Side-chain swaps in a nanobody directed at DegU

The nanobody in this study covers a patch of DegU, a transcriptional regulatory protein from Amycolatopsis, where helices meet strands and loops. Alanines, a proline and a leucine offer nonpolar surface, with charged side chains close by. All structures here are predictions, and each binding outcome is computed from them, not measured.

Target sequence: MNNSIGSSETAARASVAVAVHSSDVMSKLGMTRLLAAERRFKLLTEASEFAAADVILLIEESVRGETLALPERIRAASPLKTPPRCVIVADDCPESLLLPAIGCGLAALLPRGEIDTGALIRTIAGVSRGAVDLPPPLQACLLAELDRVVNEVLKPRGIMLSGVSAREREVLRLLAEGCDTDEIAAELVYSRSLIKNIIREVMDRYGLRNRSHAVAYAIRRGII

Starting binder sequence: QVQLQESGGGLVQPGGSLRLSCAASGFTFKNNLMYWVRQAPEKGLEWVSTIKGEGDKIYYKDSVKGRFTVSRDNAKNTLYLQMNSLKPEDAAQYYCATILVSDEGVRKYRGQGTQVTVSS

Modelled complex:
Amino acid sequence: MNNSIGSSETAARASVAVAVHSSDVMSKLGMTRLLAAERRFKLLTEASEFAAADVILLIEESVRGETLALPERIRAASPLKTPPRCVIVADDCPESLLLPAIGCGLAALLPRGEIDTGALIRTIAGVSRGAVDLPPPLQACLLAELDRVVNEVLKPRGIMLSGVSAREREVLRLLAEGCDTDEIAAELVYSRSLIKNIIREVMDRYGLRNRSHAVAYAIRRGII
Amino acid sequence: QVQLQESGGGLVQPGGSLRLSCAASGFTFKNNLMYWVRQAPEKGLEWVSTIKGEGDKIYYKDSVKGRFTVSRDNAKNTLYLQMNSLKPEDAAQYYCATILVSDEGVRKYRGQGTQVTVSS
Repeated sequence: MNNSIGSSETAARASVAVAVHSSDVMSKLGMTRLLAAERRFKLLTEASEFAAADVILLIEESVRGETLALPERIRAASPLKTPPRCVIVADDCPESLLLPAIGCGLAALLPRGEIDTGALIRTIAGVSRGAVDLPPPLQACLLAELDRVVNEVLKPRGIMLSGVSAREREVLRLLAEGCDTDEIAAELVYSRSLIKNIIREVMDRYGLRNRSHAVAYAIRRGII
Repeated sequence: QVQLQESGGGLVQPGGSLRLSCAASGFTFKNNLMYWVRQAPEKGLEWVSTIKGEGDKIYYKDSVKGRFTVSRDNAKNTLYLQMNSLKPEDAAQYYCATILVSDEGVRKYRGQGTQVTVSS
């Protein structure tokens, strides 16, 4: 048993406060009884108590916009430096709600019909320690949404995930091929002074001492 | 109705000690976060300490760590703040507080406070 350092001063008994909520009373009662034997969990079943949660457990037939209002409120009321994350047990989460759910702290999404108690307990405990457990189809959906944001939002604005623009990347690539400033300017149809400014800005941004260092940095970070 | 009543404030010399109490009612005390906050003259409200329901997690403002100890007696619905090695900068009105989640949002409650004065 490890004692926490930093924001927590309490040591001997580490328990996970789990806020249990469902719009369906029977689902809430059933889940509460299912988890009652787990001594690592303190179950919070009244909404007025939920500010104390370490993990938010929601049980619903389907994730809807109103489903996300409660975790949003709990996270706003939380004193934790890292607000509590959310485990949702539901049959369905519309693709349009995936990003909002992540924004409200979604860390795990589990189907109601396939859950077993041991897996649920491990998921809740893992999420309390920062783990994420999303089904493979939703992982694929998240990757597709990231790809769309990159191509439809970031790239048209000249923003790259690497932190360099497309123009900056092309200059770095030509430097790596051994081109000098005049050759880069001619190839890209830019002025010499623009090329010099681009190289200087990249070096300043990353604290790089010279052009060779900038090329090595770009290769090591996968920029080029 | 949520009610919070602080007591135990007073005048103390630097380096002295005081113990504050907060009697709570109108909510399930043992399951809720409790806070100590303070306000010095002409200053805003300043967070001091937070304690979770069973005392399993406790947080302190850095400037009071090692000098202040928060505790709770859930059987008596009472929150405590033991203040040792008091400094002039600790002089303030001290309030206990809680935050309750509801269908309409987040509601904050605090008592009327108790005055702590530190003077040589």

Residues are numbered sequentially along each chain, not by an antibody scheme. The binder starts out touching the target with its three variable loops, CDR1, CDR2 and CDR3.

1. The swap p.Glu54Tyr replaces a CDR2 glutamate that forms a salt bridge with target Lys42. The variant scores above the starting design and is carried forward. Tyr54 now lies against Lys42, whose long hydrocarbon stem probably suits an aromatic ring. The binder also shifts: its Lys52 moves a hydrogen bond from the backbone of target Ala52 to that of Ala53, its Lys57 bonds to the backbone of target Ser15, and its Thr50 trades target Pro79 for Leu80.

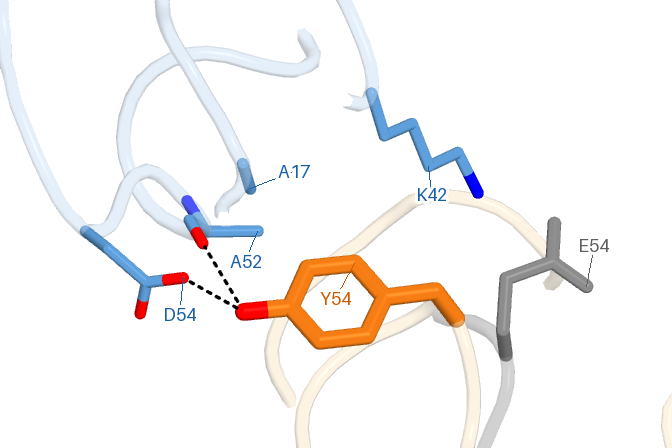
The swap p.Glu54Tyr, with the old side chain in gray, the new one in orange, and target Ala17, Lys42, Ala52 and Asp54 in blue. Each close-up shows one of several predicted models, with close polar atoms joined by dashes; the text goes by what most predictions agree on, which may be fewer bonds.

2. Next in CDR2, p.Gly55Leu adds a side chain where glycine makes no lasting contact with the target. By the model, this variant is more likely to bind, and it becomes the best design so far. Leu55 rests on target Ala14, Ser15, Val16 and Ala17. In the adjusted pose, binder Tyr54 also reaches target Leu44 and Glu49, hydrogen bonding to the latter. Burial of a largely nonpolar stretch is the likely source of the gain.

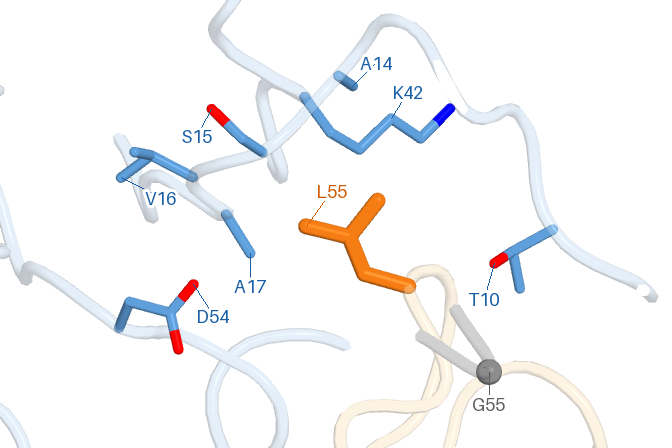
The swap p.Gly55Leu beside target Ala14 through Ala17, with the old binder superimposed on the new pose.

3. This trial combines p.Lys52Tyr and p.Asp56His in CDR2. Lys52 hydrogen bonds to the backbone of target Ala53 and pairs with target Asp54, while Asp56 has no stable partner. The variant scores far below the best design so far and is dropped. The model cannot place it reliably on the target. Losing the lysine's bonds is a plausible cause, but the effects of the two swaps cannot be separated.

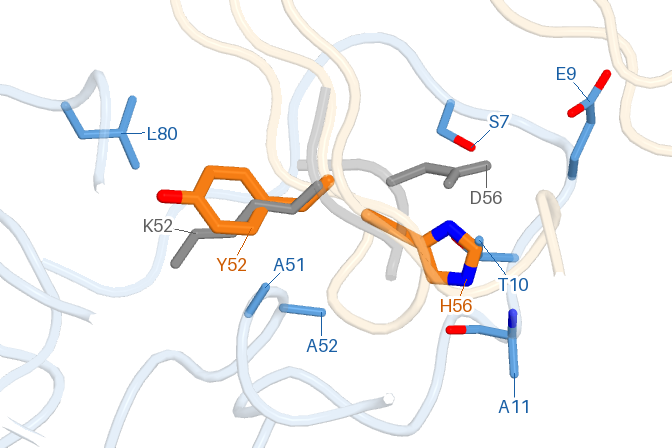
The swaps p.Lys52Tyr and p.Asp56His, overlaid on the earlier pose near target Glu9, Thr10, Ala52 and Leu80.

4. In CDR3, p.Asp103Glu lengthens an acidic side chain that has no consistent contact with DegU. The result is less likely to bind, by the model, and is set aside. Glu103 finds no steady partner either, so the contacts leave the decline unexplained.

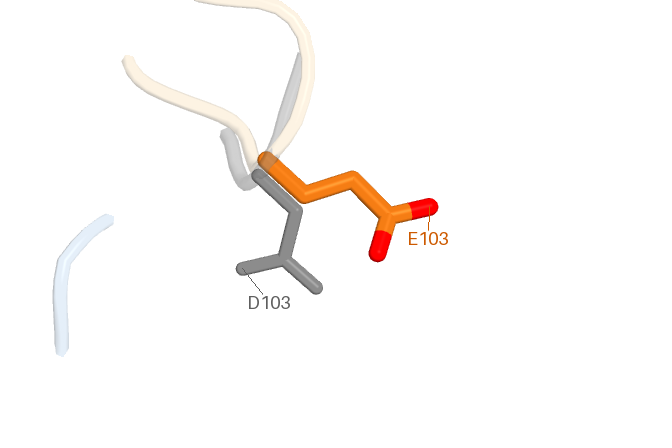
The swap p.Asp103Glu, with no target residue near enough to be shown.

5. The swap p.Tyr59Gly removes a CDR2 ring that rests on target Leu80. This variant scores far below the best design so far, so Tyr59 stays. Glycine makes no lasting contact, and binder Tyr54 loses its hold on target Leu44 and Glu49. The ring probably both covers Leu80 and helps to position CDR2, which a flexible glycine would do poorly.

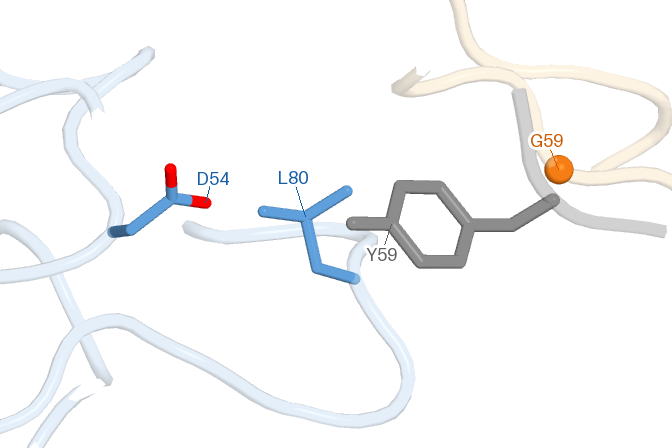
The swap p.Tyr59Gly, with target Asp54 and Leu80.

6. With p.Lys52Arg, another positive residue replaces the binder lysine that engages target Asp54 and the Ala53 backbone. The model rates the variant far less likely to bind, and the swap is discarded. Arg52 keeps the salt bridge but bonds to the backbone of target Ala52 instead. The pose moves, and binder Tyr54 loses target Leu44 and its hydrogen bond to Glu49. Charge alone seems insufficient, perhaps because arginine's broader tip forces a different fit.

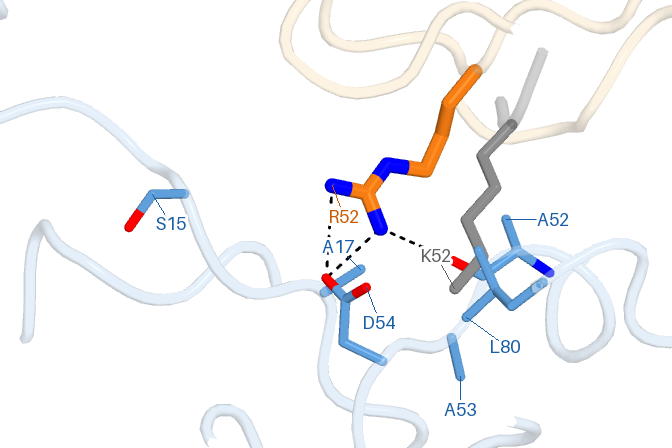
The swap p.Lys52Arg among target Ala52, Ala53, Asp54 and Leu80.

7. At the same position, p.Lys52Asn puts a short, neutral amide in place of the lysine bonded to target Ala53 and Asp54. It scores far below the best design so far and is not kept. No dependable pose emerges. Asparagine cannot form the salt bridge, and together with trial 6 this suggests that the site needs both the charge and the slender reach of lysine.

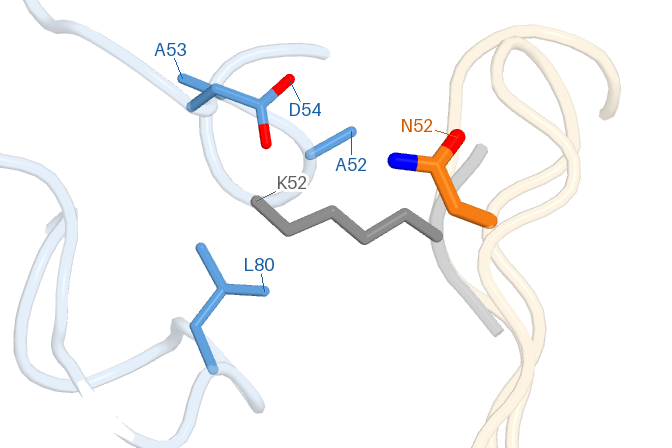
The swap p.Lys52Asn, with target Ala52, Ala53, Asp54 and Leu80.

8. Two CDR3 swaps come together, p.Asp103Glu and p.Gly105Asp. Asp103 has no regular contact, and Gly105 only grazes target Arg73. The pair is more likely to bind, by the model, and both swaps are carried forward. Glu103 now lies against target His21, while Asp105 still only brushes Arg73. Because p.Asp103Glu scores lower by itself, the gain appears to require Asp105, acting alone or with Glu103. It may restrain the loop or add attraction to the positive arginine, although no salt bridge appears.

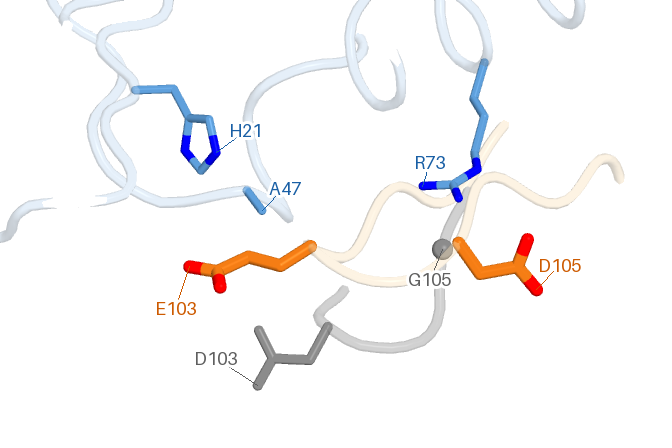
The swaps p.Asp103Glu and p.Gly105Asp, with target His21, Ala47 and Arg73.

9. Back in CDR2, p.Leu55Lys is paired with p.Tyr59Phe. Leu55 covers target Ala14 through Ala17, and Tyr59 touches target Leu80. The variant falls far below the best design so far, and neither swap is retained. Phe59 still meets Leu80, but Lys55 makes no stable contact, the binder shifts, and its Tyr54 leaves target Leu44 and Glu49. A charged residue poorly suited to the nonpolar patch is the likelier cause, though neither swap is tested alone.

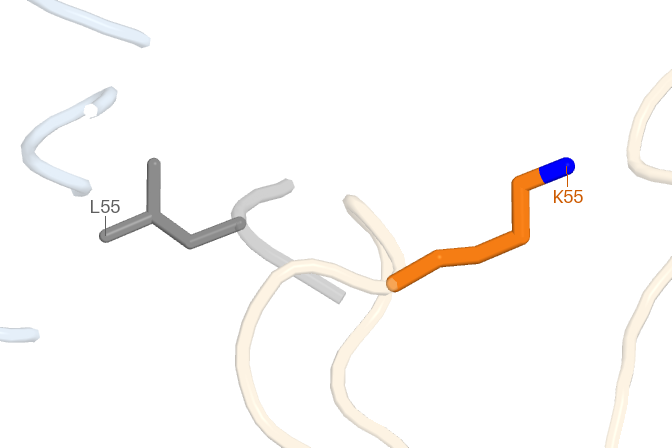
The swap p.Leu55Lys, with the old binder superimposed on the new pose and no target residue close enough to draw.

10. The swap p.Val101Asn changes a CDR3 valine nestled among target Ala47, Ala51 and Ile74. By the model, binding becomes far less likely, so valine remains. Asn101 still touches Ala47 and Ile74 and gains hydrogen bonds to the target backbone at Ala47 and Ser48. However, it loses Ala51, and binder Tyr54 loses target Leu44 and Glu49. The new bonds probably fail to repay the cost of stripping water from an amide in nonpolar surroundings.

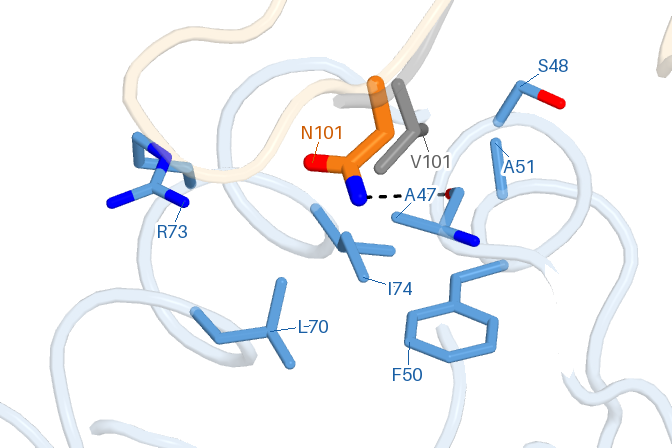
The swap p.Val101Asn among target Ala47, Ser48, Ala51 and Ile74.

11. In CDR1, p.Leu33Met and p.Tyr35Met alter two residues that lean on target Pro79, with Leu33 also touching target Ala51. The double variant scores far below the best design so far and is dropped. Met35 keeps the proline contact, but Met33 only skims its two partners. New contacts from binder Asn31 to target Glu49 and binder Trp47 to Pro79 do not compensate. Flexible methionines may fit this surface less snugly, although neither can be singled out.

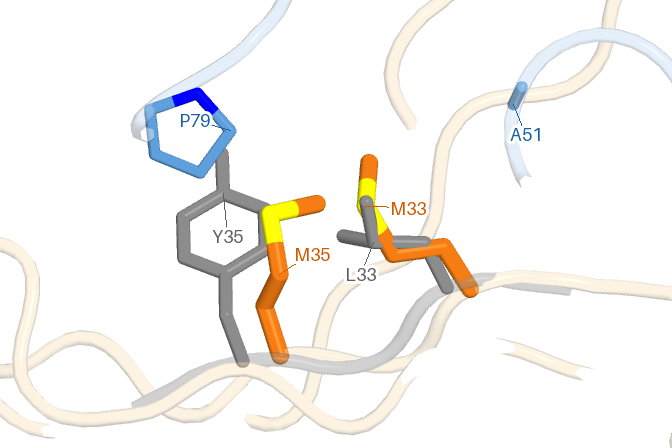
The swaps p.Leu33Met and p.Tyr35Met beside target Ala51 and Pro79.

12. This trial joins p.Lys52Phe in CDR2 with p.Ser102Ile in CDR3. Lys52 bonds to target Ala53 and Asp54, whereas Ser102 lightly touches target Ala47 and Leu70. The variant is far less likely to bind, by the model, and is discarded. Its placement is too uncertain to assign contacts. Loss of the lysine would fit the earlier results at that position, leaving the effect of Ile102 unknown.

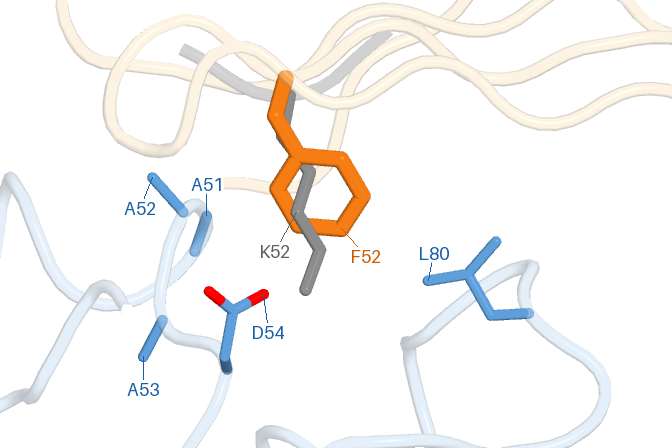
The swap p.Lys52Phe, overlaid on the earlier pose near target Ala51 through Asp54 and Leu80.

13. The swap p.Tyr54Phe removes the hydroxyl from the binder ring that contacts target Lys42, Leu44 and Glu49 and hydrogen bonds to Glu49. The variant scores about level with the best design so far, which keeps Tyr54. Phe54 lacks the hydrogen bond but touches the same residues, plus target Ala52. The ring's packing therefore seems to matter more than its hydroxyl.

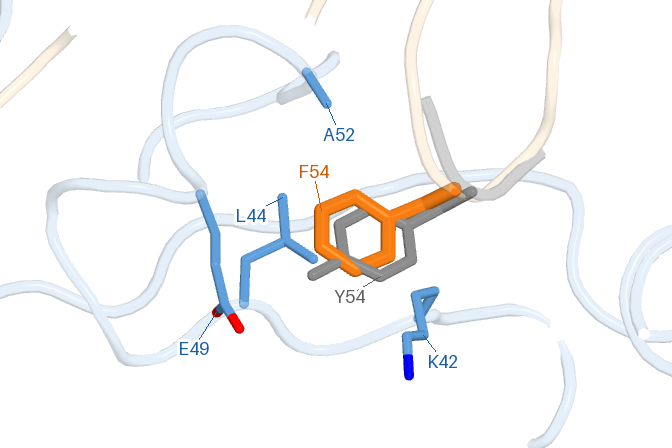
The swap p.Tyr54Phe, with target Lys42, Leu44, Glu49 and Ala52.

14. In CDR3, p.Lys108Leu replaces a lysine that lies against target Ala77. The model makes this variant far less likely to bind, and lysine is retained. Leu108 contacts target Pro79 instead. Despite some new contacts elsewhere, binder Leu33 loses Pro79 and binder Tyr59 loses target Leu80. The leucine may disturb the existing packing around this target loop.

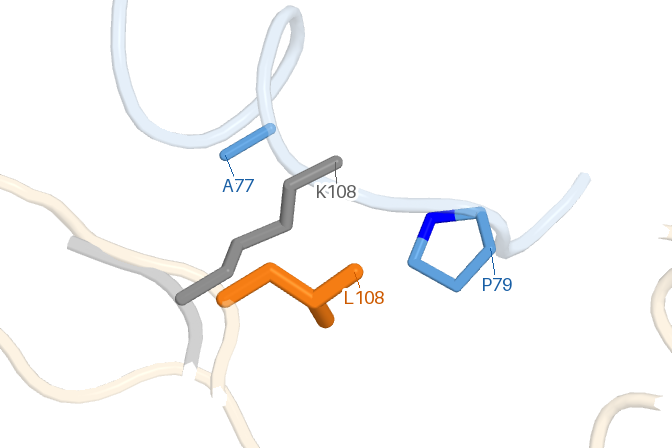
The swap p.Lys108Leu near target Ala77 and Pro79.

15. The swap p.Val106Ser puts a small polar residue in place of a CDR3 valine that sits on target Arg73 and Ile74. It scores below the best design so far and is not adopted. Ser106 makes only glancing contact with target Arg73 and Ala77, and binder Val101 loses target Ala47. The backbones of binder Ser102 and Glu103 gain hydrogen bonds to Arg73, but these apparently do not replace the nonpolar packing.

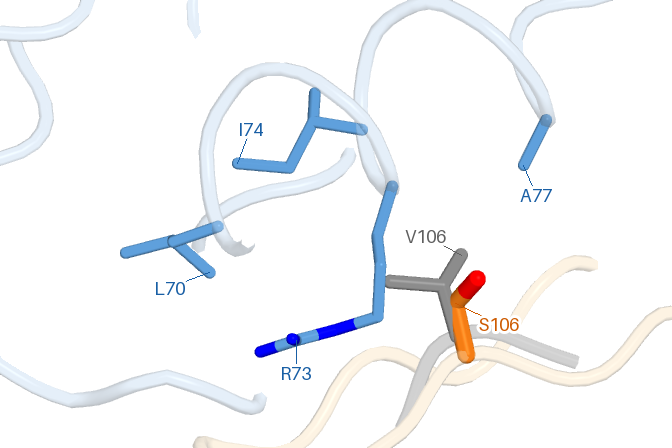
The swap p.Val106Ser, with target Leu70, Arg73, Ile74 and Ala77.

The best design overall comes from trial 8 and carries p.Glu54Tyr, p.Gly55Leu, p.Asp103Glu and p.Gly105Asp. It scores far above the starting design, and its interface is predicted with confidence.

Final binder sequence: QVQLQESGGGLVQPGGSLRLSCAASGFTFKNNLMYWVRQAPEKGLEWVSTIKGYLDKIYYKDSVKGRFTVSRDNAKNTLYLQMNSLKPEDAAQYYCATILVSEEDVRKYRGQGTQVTVSS

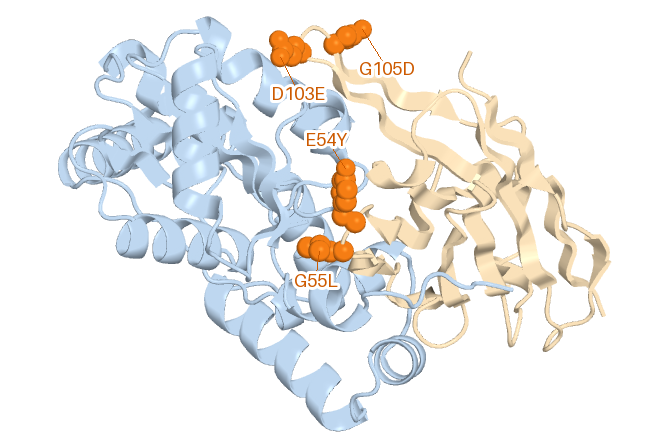
The final complex, with DegU in pale blue, the binder in pale orange, and side chains that differ from the start as orange spheres.

Against this target, the predictions favor a precisely placed charge surrounded by close packing. In CDR2, that means lysine at 52 for target Asp54 and the Ala53 backbone, tyrosine or phenylalanine at 54 for target Lys42, Leu44 and Glu49, leucine at 55 for target Ala14 through Ala17, and a ring at 59 over target Leu80. In CDR1, they favor keeping Leu33 and Tyr35 against target Pro79. In CDR3, they favor nonpolar Val101 and Val106 on the target helices, Lys108 beside target Ala77, and Glu103 together with Asp105. They argue against replacing binder Lys52, even with arginine, stripping the side chain from position 59, or exchanging fitted nonpolar residues for polar ones, even when new hydrogen bonds result.